The target is the ATP-dependent Clp protease proteolytic subunit from Lactobacillus.

Target sequence: MEIDIYGDITPIIERDTDMSASRLRGLLKKNTGPIDLHINSGGGDVFEGLAIYNLLKASPNHITVYIDGLAASIASVIAMAGDRIYIPANAMLMVQAPWTSAQGNAKELRKLATDLDQLAESMKDIYIDRTGGRVNRQTITKLMDQETWLTGSEALEYGLADEVLNPVKVAACLTHEQAKMFKRVPEVVNYAR

Starting binder sequence: MSIDEVLRELRRRGANLSRDDLEVVLLLVRHRFGDVDDIYVEDVRPSDDGEEPDVILRFRLSSGEVVEALIRKRDRQLIIEFEFKSEYPGKEGR

Folding the sequences together gives this model.
Amino acid sequence: MEIDIYGDITPIIERDTDMSASRLRGLLKKNTGPIDLHINSGGGDVFEGLAIYNLLKASPNHITVYIDGLAASIASVIAMAGDRIYIPANAMLMVQAPWTSAQGNAKELRKLATDLDQLAESMKDIYIDRTGGRVNRQTITKLMDQETWLTGSEALEYGLADEVLNPVKVAACLTHEQAKMFKRVPEVVNYAR
Amino acid sequence: MSIDEVLRELRRRGANLSRDDLEVVLLLVRHRFGDVDDIYVEDVRPSDDGEEPDVILRFRLSSGEVVEALIRKRDRQLIIEFEFKSEYPGKEGR
């Protein structure tokens, strides 16, 4: 089965390219064999993305991940669910501390901050485990704090990908509005309309 | 500015953010963007709905980056949006 994560990771589907945990669960119920997961996404809702990661990890089927252009933010965590992870030389993996849009009273927002801290520790564990310890906690913390954009070769070097593929043409996956939420977006990243 | 100075400026300009509100916003900025060197009140604007004014704070990060927070308070809830900004008008914009 081939599954695409080519848009926003969101609990509320507005576009055909959006992915939710509920949509993925429906696809996984229909699946009886290996999964080819294609990712070209700037991320989205961090808690929804973690749910997607957990659904993939709970699958008994072999998962091959292809980072076709971009796996940024929580999408890079979802990529770590793959038993094998392929990335073209011209694609990018971006790691960052978790974030979501914030609404609530001060008590609710403090709880959100605490929840995001706990999520950050879980994300670090996911990356560390994926690399078999090649990336220690200090290194991944630095990469996440700096909002680090890794090329295919750099992702391989860290063990965050298993094989670098020949360059491919990739569709744009970031809007200009989404790009405003990142510290610095590399020039090689194409913007969607 | 200190938290106390920011609170005084906000009160002078008609905004009702509490100390706890500001501390939470700062916590979220530190969490997402890192260490903060300074905080400024960039603007306090009348809102489109006639409710509490919109508050714009700027945070200078230890990295040298500037983050702007748009904060709206409604029914004791905060709605917070963040954006990276350039310190030099016209250089990083259009």

All structures here come from modelling, and each effect on binding is predicted by scoring them rather than measured.

## Round 1

The binder mutations Arg32Ile/Ile79Thr leave computed binding about level. Arg32, on helix 2, rests against target Trp99, forms a salt bridge with Glu147 and hydrogen-bonds to the Met181 backbone. Isoleucine gives up the polar links but keeps target Trp99 and adds Leu116, which may compensate. On binder strand 4, threonine only grazes target Gln103, and the binder's Phe82 loses its contact with target Trp99. The starting design remains the parent.

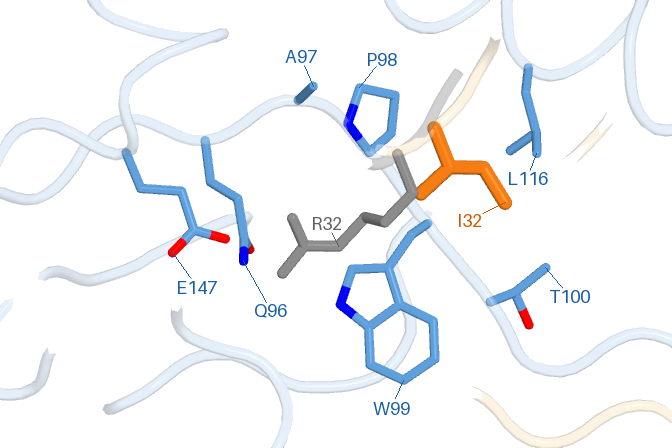
Arg32Ile near target Trp99, Leu116 and Glu147, with the old side chain gray, the new one orange and target residues blue. Dashes in these pictures mark polar contacts in a single prediction; a bond that most other predictions lack is treated as absent in the text.

## Round 2

With Asp20Glu/His31Ser/Phe33Tyr, computed binding goes up. All three lie on helix 2. Ser31 keeps histidine's hydrogen bond to target Asp117 without pressing against it, suggesting that a small polar group suffices. Position 20 trades a salt bridge with target Arg110 for packing against Ala106, and Tyr33 brushes target Asp145, where phenylalanine had no steady partner. Binder Leu28 also gains target Leu112. No single mutation can be credited, and all three pass into the new parent.

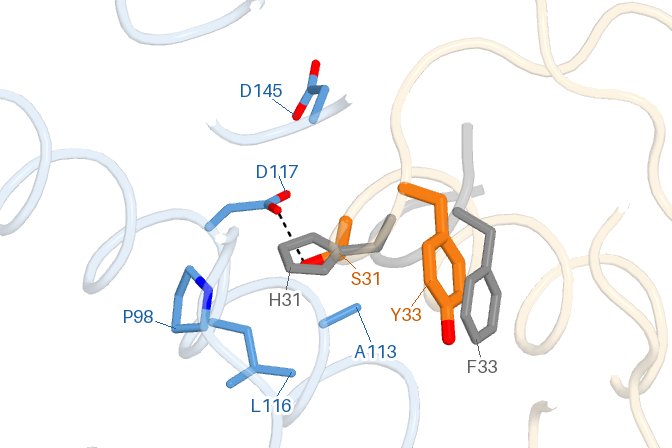
His31Ser and Phe33Tyr with target Ala113, Asp117 and Asp145.

## Round 3

Asp21Ile/Glu65Phe/Leu78Val/Tyr88Glu is predicted to be severely damaging. The variant cannot be placed reliably on the target, so only the parent's contacts offer clues. There, Leu78 on strand 4 makes a backbone hydrogen bond with target Gly104 and lies against Leu109, which the shorter valine might not reach. Phenylalanine also cannot reproduce the salt bridge from Glu65, on strand 3, to target Arg184. The parent is kept.

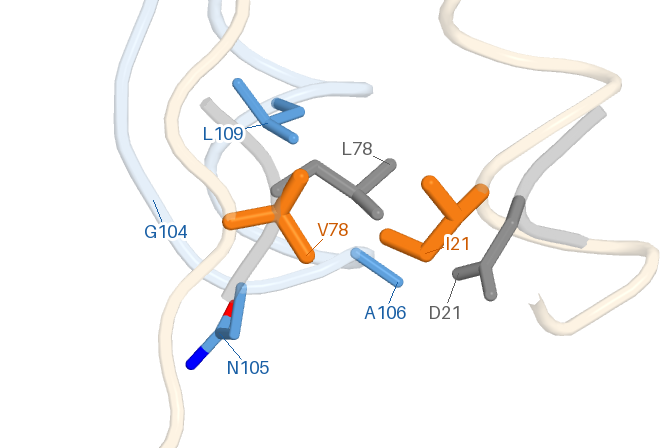
Leu78Val and Asp21Ile beside target Gly104, Ala106 and Leu109.

## Round 4

Val24Ala/Pro53Ser is superior by the score and becomes the parent. Val24, on helix 2, touches target Ala106, Leu109 and Arg110, whereas alanine keeps only Ala106. Binder Glu20 also eases off that target alanine. Position 53, on strand 2, has no lasting target contact before or after. The contacts do not explain the gain, although a smaller residue at 24 might let the helix sit more comfortably.

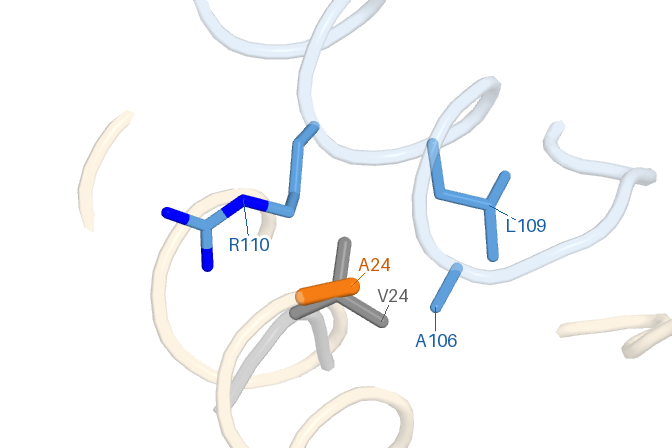
Val24Ala facing target Ala106, Leu109 and Arg110.

## Round 5

Ser31Asn/Gln77Arg/Glu81Arg sends computed binding sharply down and is dropped. The binder shifts on the target. Asn31 retains a hydrogen bond to the backbone of target Ala113 and packs against Ala113 and Leu116, but loses serine's bond to Asp117. On strand 4, Arg77 swaps a hydrogen bond with target Gln103 for a salt bridge with Glu108, while Arg81 skims target Thr100 and Ser101. Losing the Asp117 bond is a plausible cost, though it is not isolated.

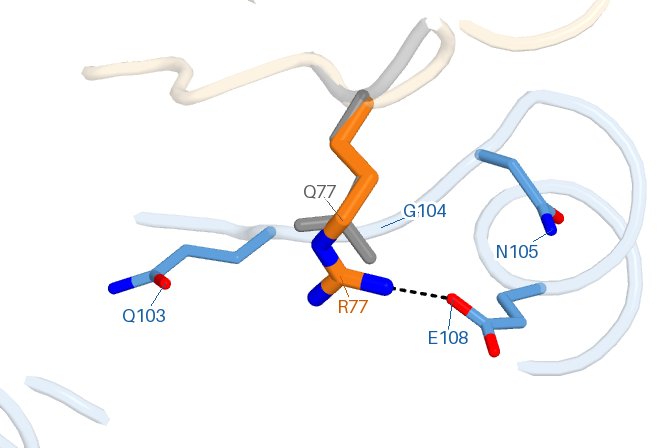
Gln77Arg near target Gln103 and Glu108, with the old binder overlaid on the new pose.

## Round 6

Leu27Arg/Leu78Phe/Phe82Leu is computed to be highly unfavorable, and no trustworthy complex emerges. In the parent, Leu27 on helix 2 leans on target Arg110, so arginine would bring like charges together. Phenylalanine at 78 may crowd target Leu109, and leucine at 82 removes the aromatic ring that meets target Trp99. Any of these could contribute, and the parent stands.

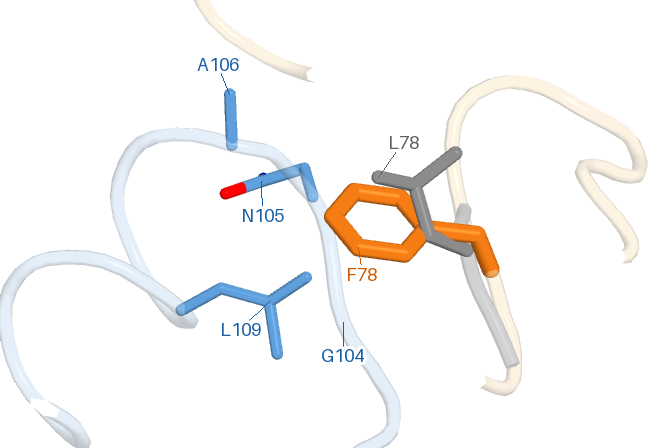
Leu78Phe overlaid on the parent's pose, near target Gly104 and Leu109.

## Round 7

Ala24Leu/Arg32Met/Leu78Lys/Phe82Leu proves far inferior by the score and is set aside. In a shifted pose, Leu24 reaches target Ala106, Leu109 and Arg110. Met32 lies against target Trp99, Thr100 and Leu116, without the Glu147 salt bridge. Lys78 loses both the backbone bond to target Gly104 and the packing against Leu109, a greasy partner ill suited to a charged residue.

Binder Ile80 now bonds to the target's Gly104 backbone, and binder Leu82 to that of target Ala102. Strand 4 thus appears to have slipped along its partner, a change the new packing may not repay.

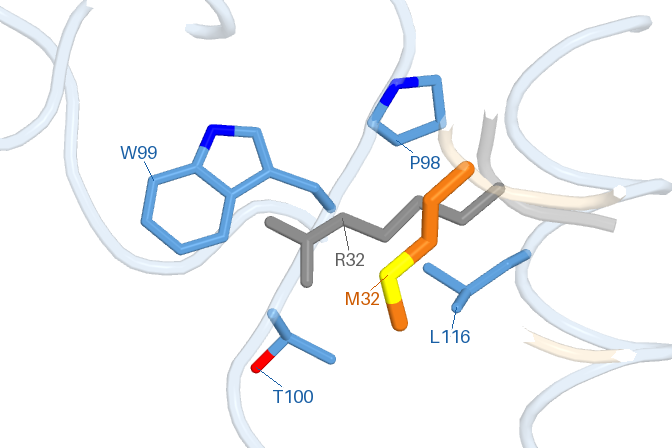
Arg32Met near target Trp99, Thr100 and Leu116, with the old binder overlaid on the new pose.

## Round 8

Under Glu23His/Leu78Ile/Ile79Val/Phe82Val, computed binding goes steeply down, and the binder's placement becomes uncertain. The parent's Glu23, on helix 2, forms a salt bridge with target Arg110 that histidine cannot replace. The strand mutations stay hydrophobic but reshape or shorten the side chains meeting target Leu109, Gln103 and Trp99, so shape may matter as well as hydrophobicity. None is retained.

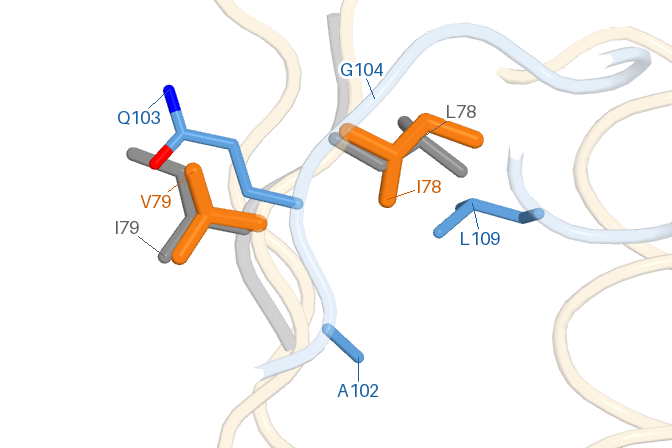
Leu78Ile and Ile79Val on the parent's pose, with target Gln103, Gly104 and Leu109.

## Round 9

Gln77His/Leu78Phe is predicted to be very damaging, leaving the parent in place. Modelling finds no convincing arrangement. The parent's Gln77 hydrogen-bonds to target Gln103 and rests on Gly104, next to where binder Leu78 meets target Leu109. Two rigid rings may fit poorly where the backbones come so close.

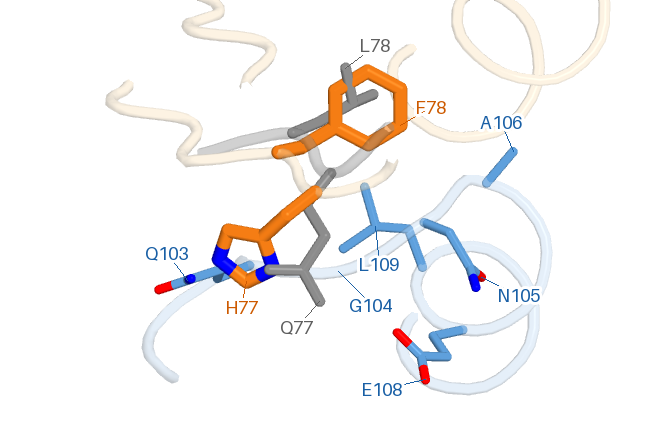
Gln77His and Leu78Phe on the parent's pose, beside target Gln103, Gly104 and Leu109.

## Round 10

Leu28Asp/Leu78Ala/Phe84Arg is computed to be strongly unfavorable and is discarded. No dependable pose results. In the parent, Leu28 on helix 2 nestles among target Trp99, Leu109, Leu112 and Ala113, where burying aspartate's charge would probably be costly. Alanine at 78 removes more hydrophobic surface. Arginine at 84, on strand 4, replaces a ring lying against target Glu147, and any charge attraction there fails to rescue the combination.

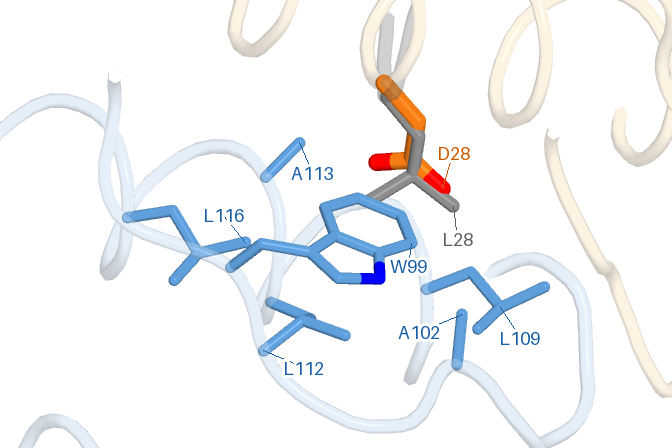
Leu28Asp on the parent's pose, among target Trp99, Leu109, Leu112 and Ala113.

## Round 11

Asp21Tyr/Arg32Ile is inferior by the score, so the parent stays. Tyr21, on helix 2, packs against target Asn105 and Ala106, where aspartate hardly made contact, and binder Glu20, Ala24 and Ser31 gain packing too. Ile32 again exchanges the salt bridge to target Glu147 for contact with Leu116. That bridge may matter, but Arg32Ile was part of a tolerated pair in round 1, so the tyrosine or the changed parent could be responsible.

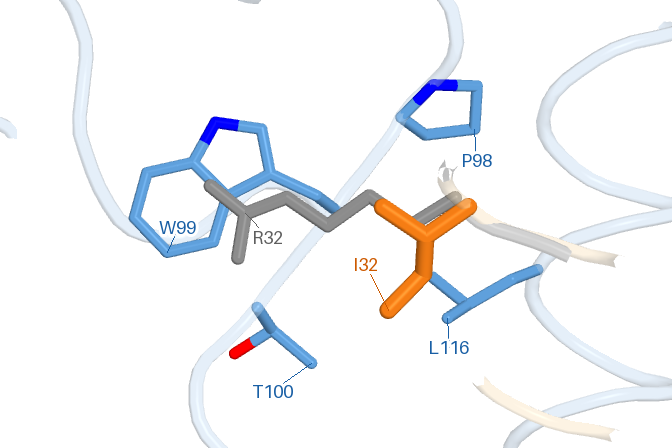
Arg32Ile near target Trp99 and Leu116, with the old binder overlaid on the new pose.

## Round 12

For Glu65Ile/Gln77Asn/Phe82Val, computed binding goes a long way down. Val82 has no stable contact where phenylalanine met target Trp99. Asn77 stays on target Gly104 but moves its hydrogen bond from Gln103 to the Asn105 backbone. Ile65 merely brushes target Lys183, replacing a glutamate with no steady partner in this parent. The missing aromatic contact is a likely contributor, though not tested alone. The parent is unchanged.

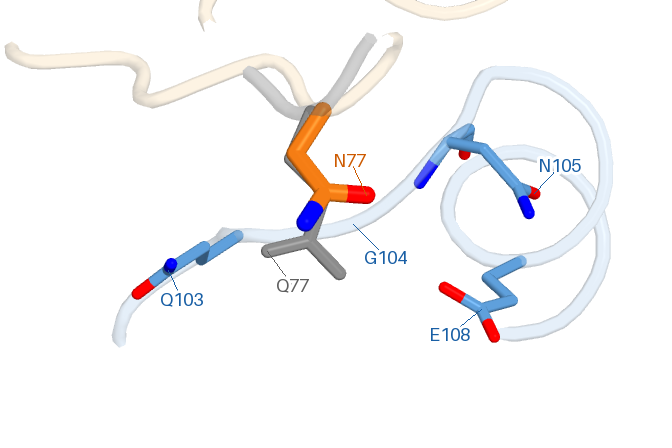
Gln77Asn with target Gln103, Gly104 and Asn105.

## Round 13

Leu28Ile/Gln77His/Leu78Phe comes out greatly inferior by the score and is not adopted. It repeats the pair from round 9, again without a credible complex. Isoleucine branches closer to the backbone than leucine and could fit differently between target Trp99 and Leu109. Since the other two mutations already fare badly together, little can be learned about position 28.

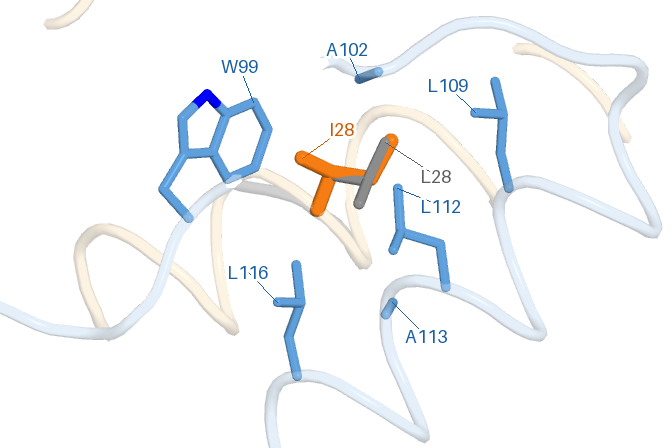
Leu28Ile on the parent's pose, with target Trp99, Leu109, Leu112 and Ala113.

## Round 14

Glu20Arg/Asp38Val/Gln77Ile/Phe84Gly is predicted to be heavily damaging, and the binding geometry is unresolved. Isoleucine at 77 lacks a polar side chain to bond with target Gln103. Glycine at 84 removes the ring against target Glu147 and may loosen the strand. Arg20 could be repelled by target Arg110, the starting aspartate's partner, while Asp38 on strand 1 has no regular target contact to lose. The parent carries on.

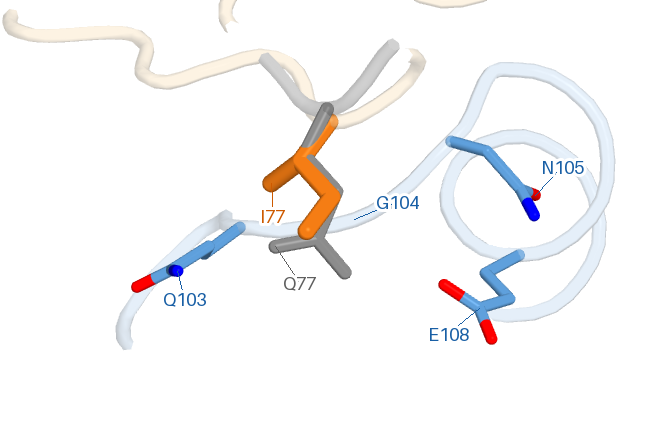
Gln77Ile on the parent's pose, near target Gln103, Gly104 and Glu108.

## Round 15

Glu20Thr/Arg76Glu/Phe84Trp is computed to be unfavorable and is left behind. Binder position 20 and loop position 76 touch the target only lightly, before and after. Trp84 packs against target Lys183 instead of Glu147. Binder Arg32 gains a hydrogen bond to the target's Trp99 backbone, and binder Phe82 gains a backbone bond and packing with target Thr100. These contacts offer no clear reason for the decline.

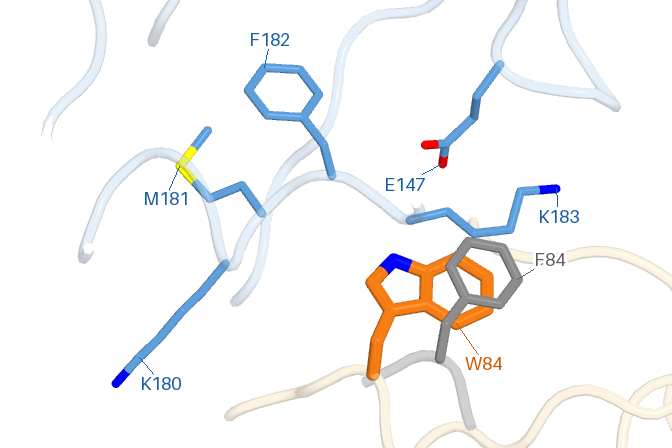
Phe84Trp with target Glu147, Met181, Phe182 and Lys183.

## Round 16

Asp21Glu/Arg76Gly/Gln77Arg/Glu92Asp is predicted to be advantageous and becomes the parent. Arg77 stays against target Gly104 and replaces the Gln103 hydrogen bond with a salt bridge to Glu108, while binder Ile79 loses its packing with target Gln103. Binder positions 21 and 76 remain at the fringe, and loop position 92 has no steady contact.

The salt bridge is an appealing explanation, but it also formed in round 5, where computed binding fell sharply. Any benefit from it can apparently be outweighed, and the accompanying mutations may contribute here.

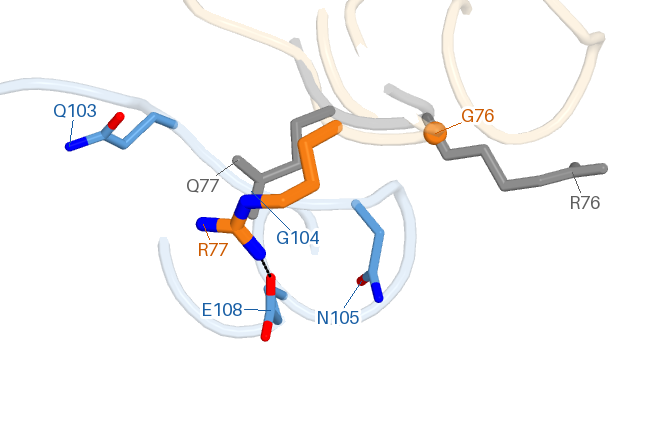
Gln77Arg and Arg76Gly beside target Gly104, Asn105 and Glu108.

## The resulting design

The round 16 variant is the best overall, far superior to the start by the score, and its interface is predicted with confidence. It combines rounds 2, 4 and 16 as Asp20Glu/Asp21Glu/Val24Ala/His31Ser/Phe33Tyr/Pro53Ser/Arg76Gly/Gln77Arg/Glu92Asp.

Final binder sequence: MSIDEVLRELRRRGANLSREELEAVLLLVRSRYGDVDDIYVEDVRPSDDGEESDVILRFRLSSGEVVEALIRKRDGRLIIEFEFKSEYPGKDGR

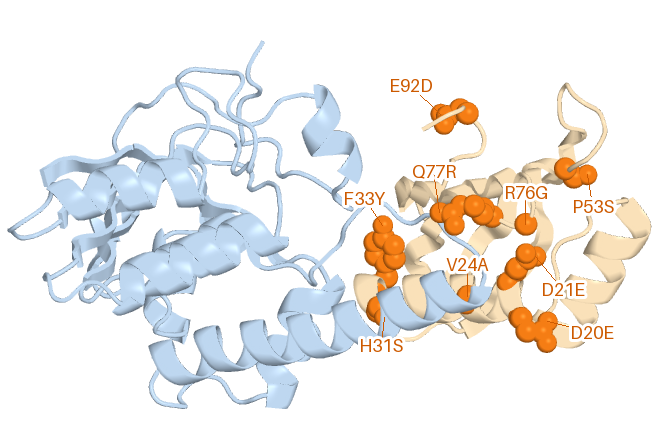
The whole final complex, with the target pale blue, the binder pale orange and side chains that differ from the start as orange spheres.

The predictions favor a binder that pairs a strand with the target's backbone and covers the hydrophobic patch around target Trp99 and Leu109. Binder Leu78 and Ile80 make backbone bonds to target Gly104 and Ala102, respectively, and both lie against Leu109. Binder Leu28 fills the patch from helix 2, and Phe82 sets its ring against target Trp99. Every variant that changes Leu28, Leu78 or Phe82 has much weaker computed binding, although none of these positions is mutated alone.

Along the helix, the favored designs have small residues: alanine at 24 against target Ala106, and serine at 31 bonding to target Asp117 and the Ala113 backbone. Around the core they offer complementary charges, with Arg32 for target Glu147, Arg77 for target Glu108, and Glu65 for target Lys183 and Arg184. The binder's aromatic Tyr33 and Phe84 also rest against target Lys183.

The predictions argue against putting charge into the hydrophobic patch, reshaping Leu78 or removing the ring at 82. They also give no reason to add bulk simply to gain contacts, since several variants that add packing have lower computed binding.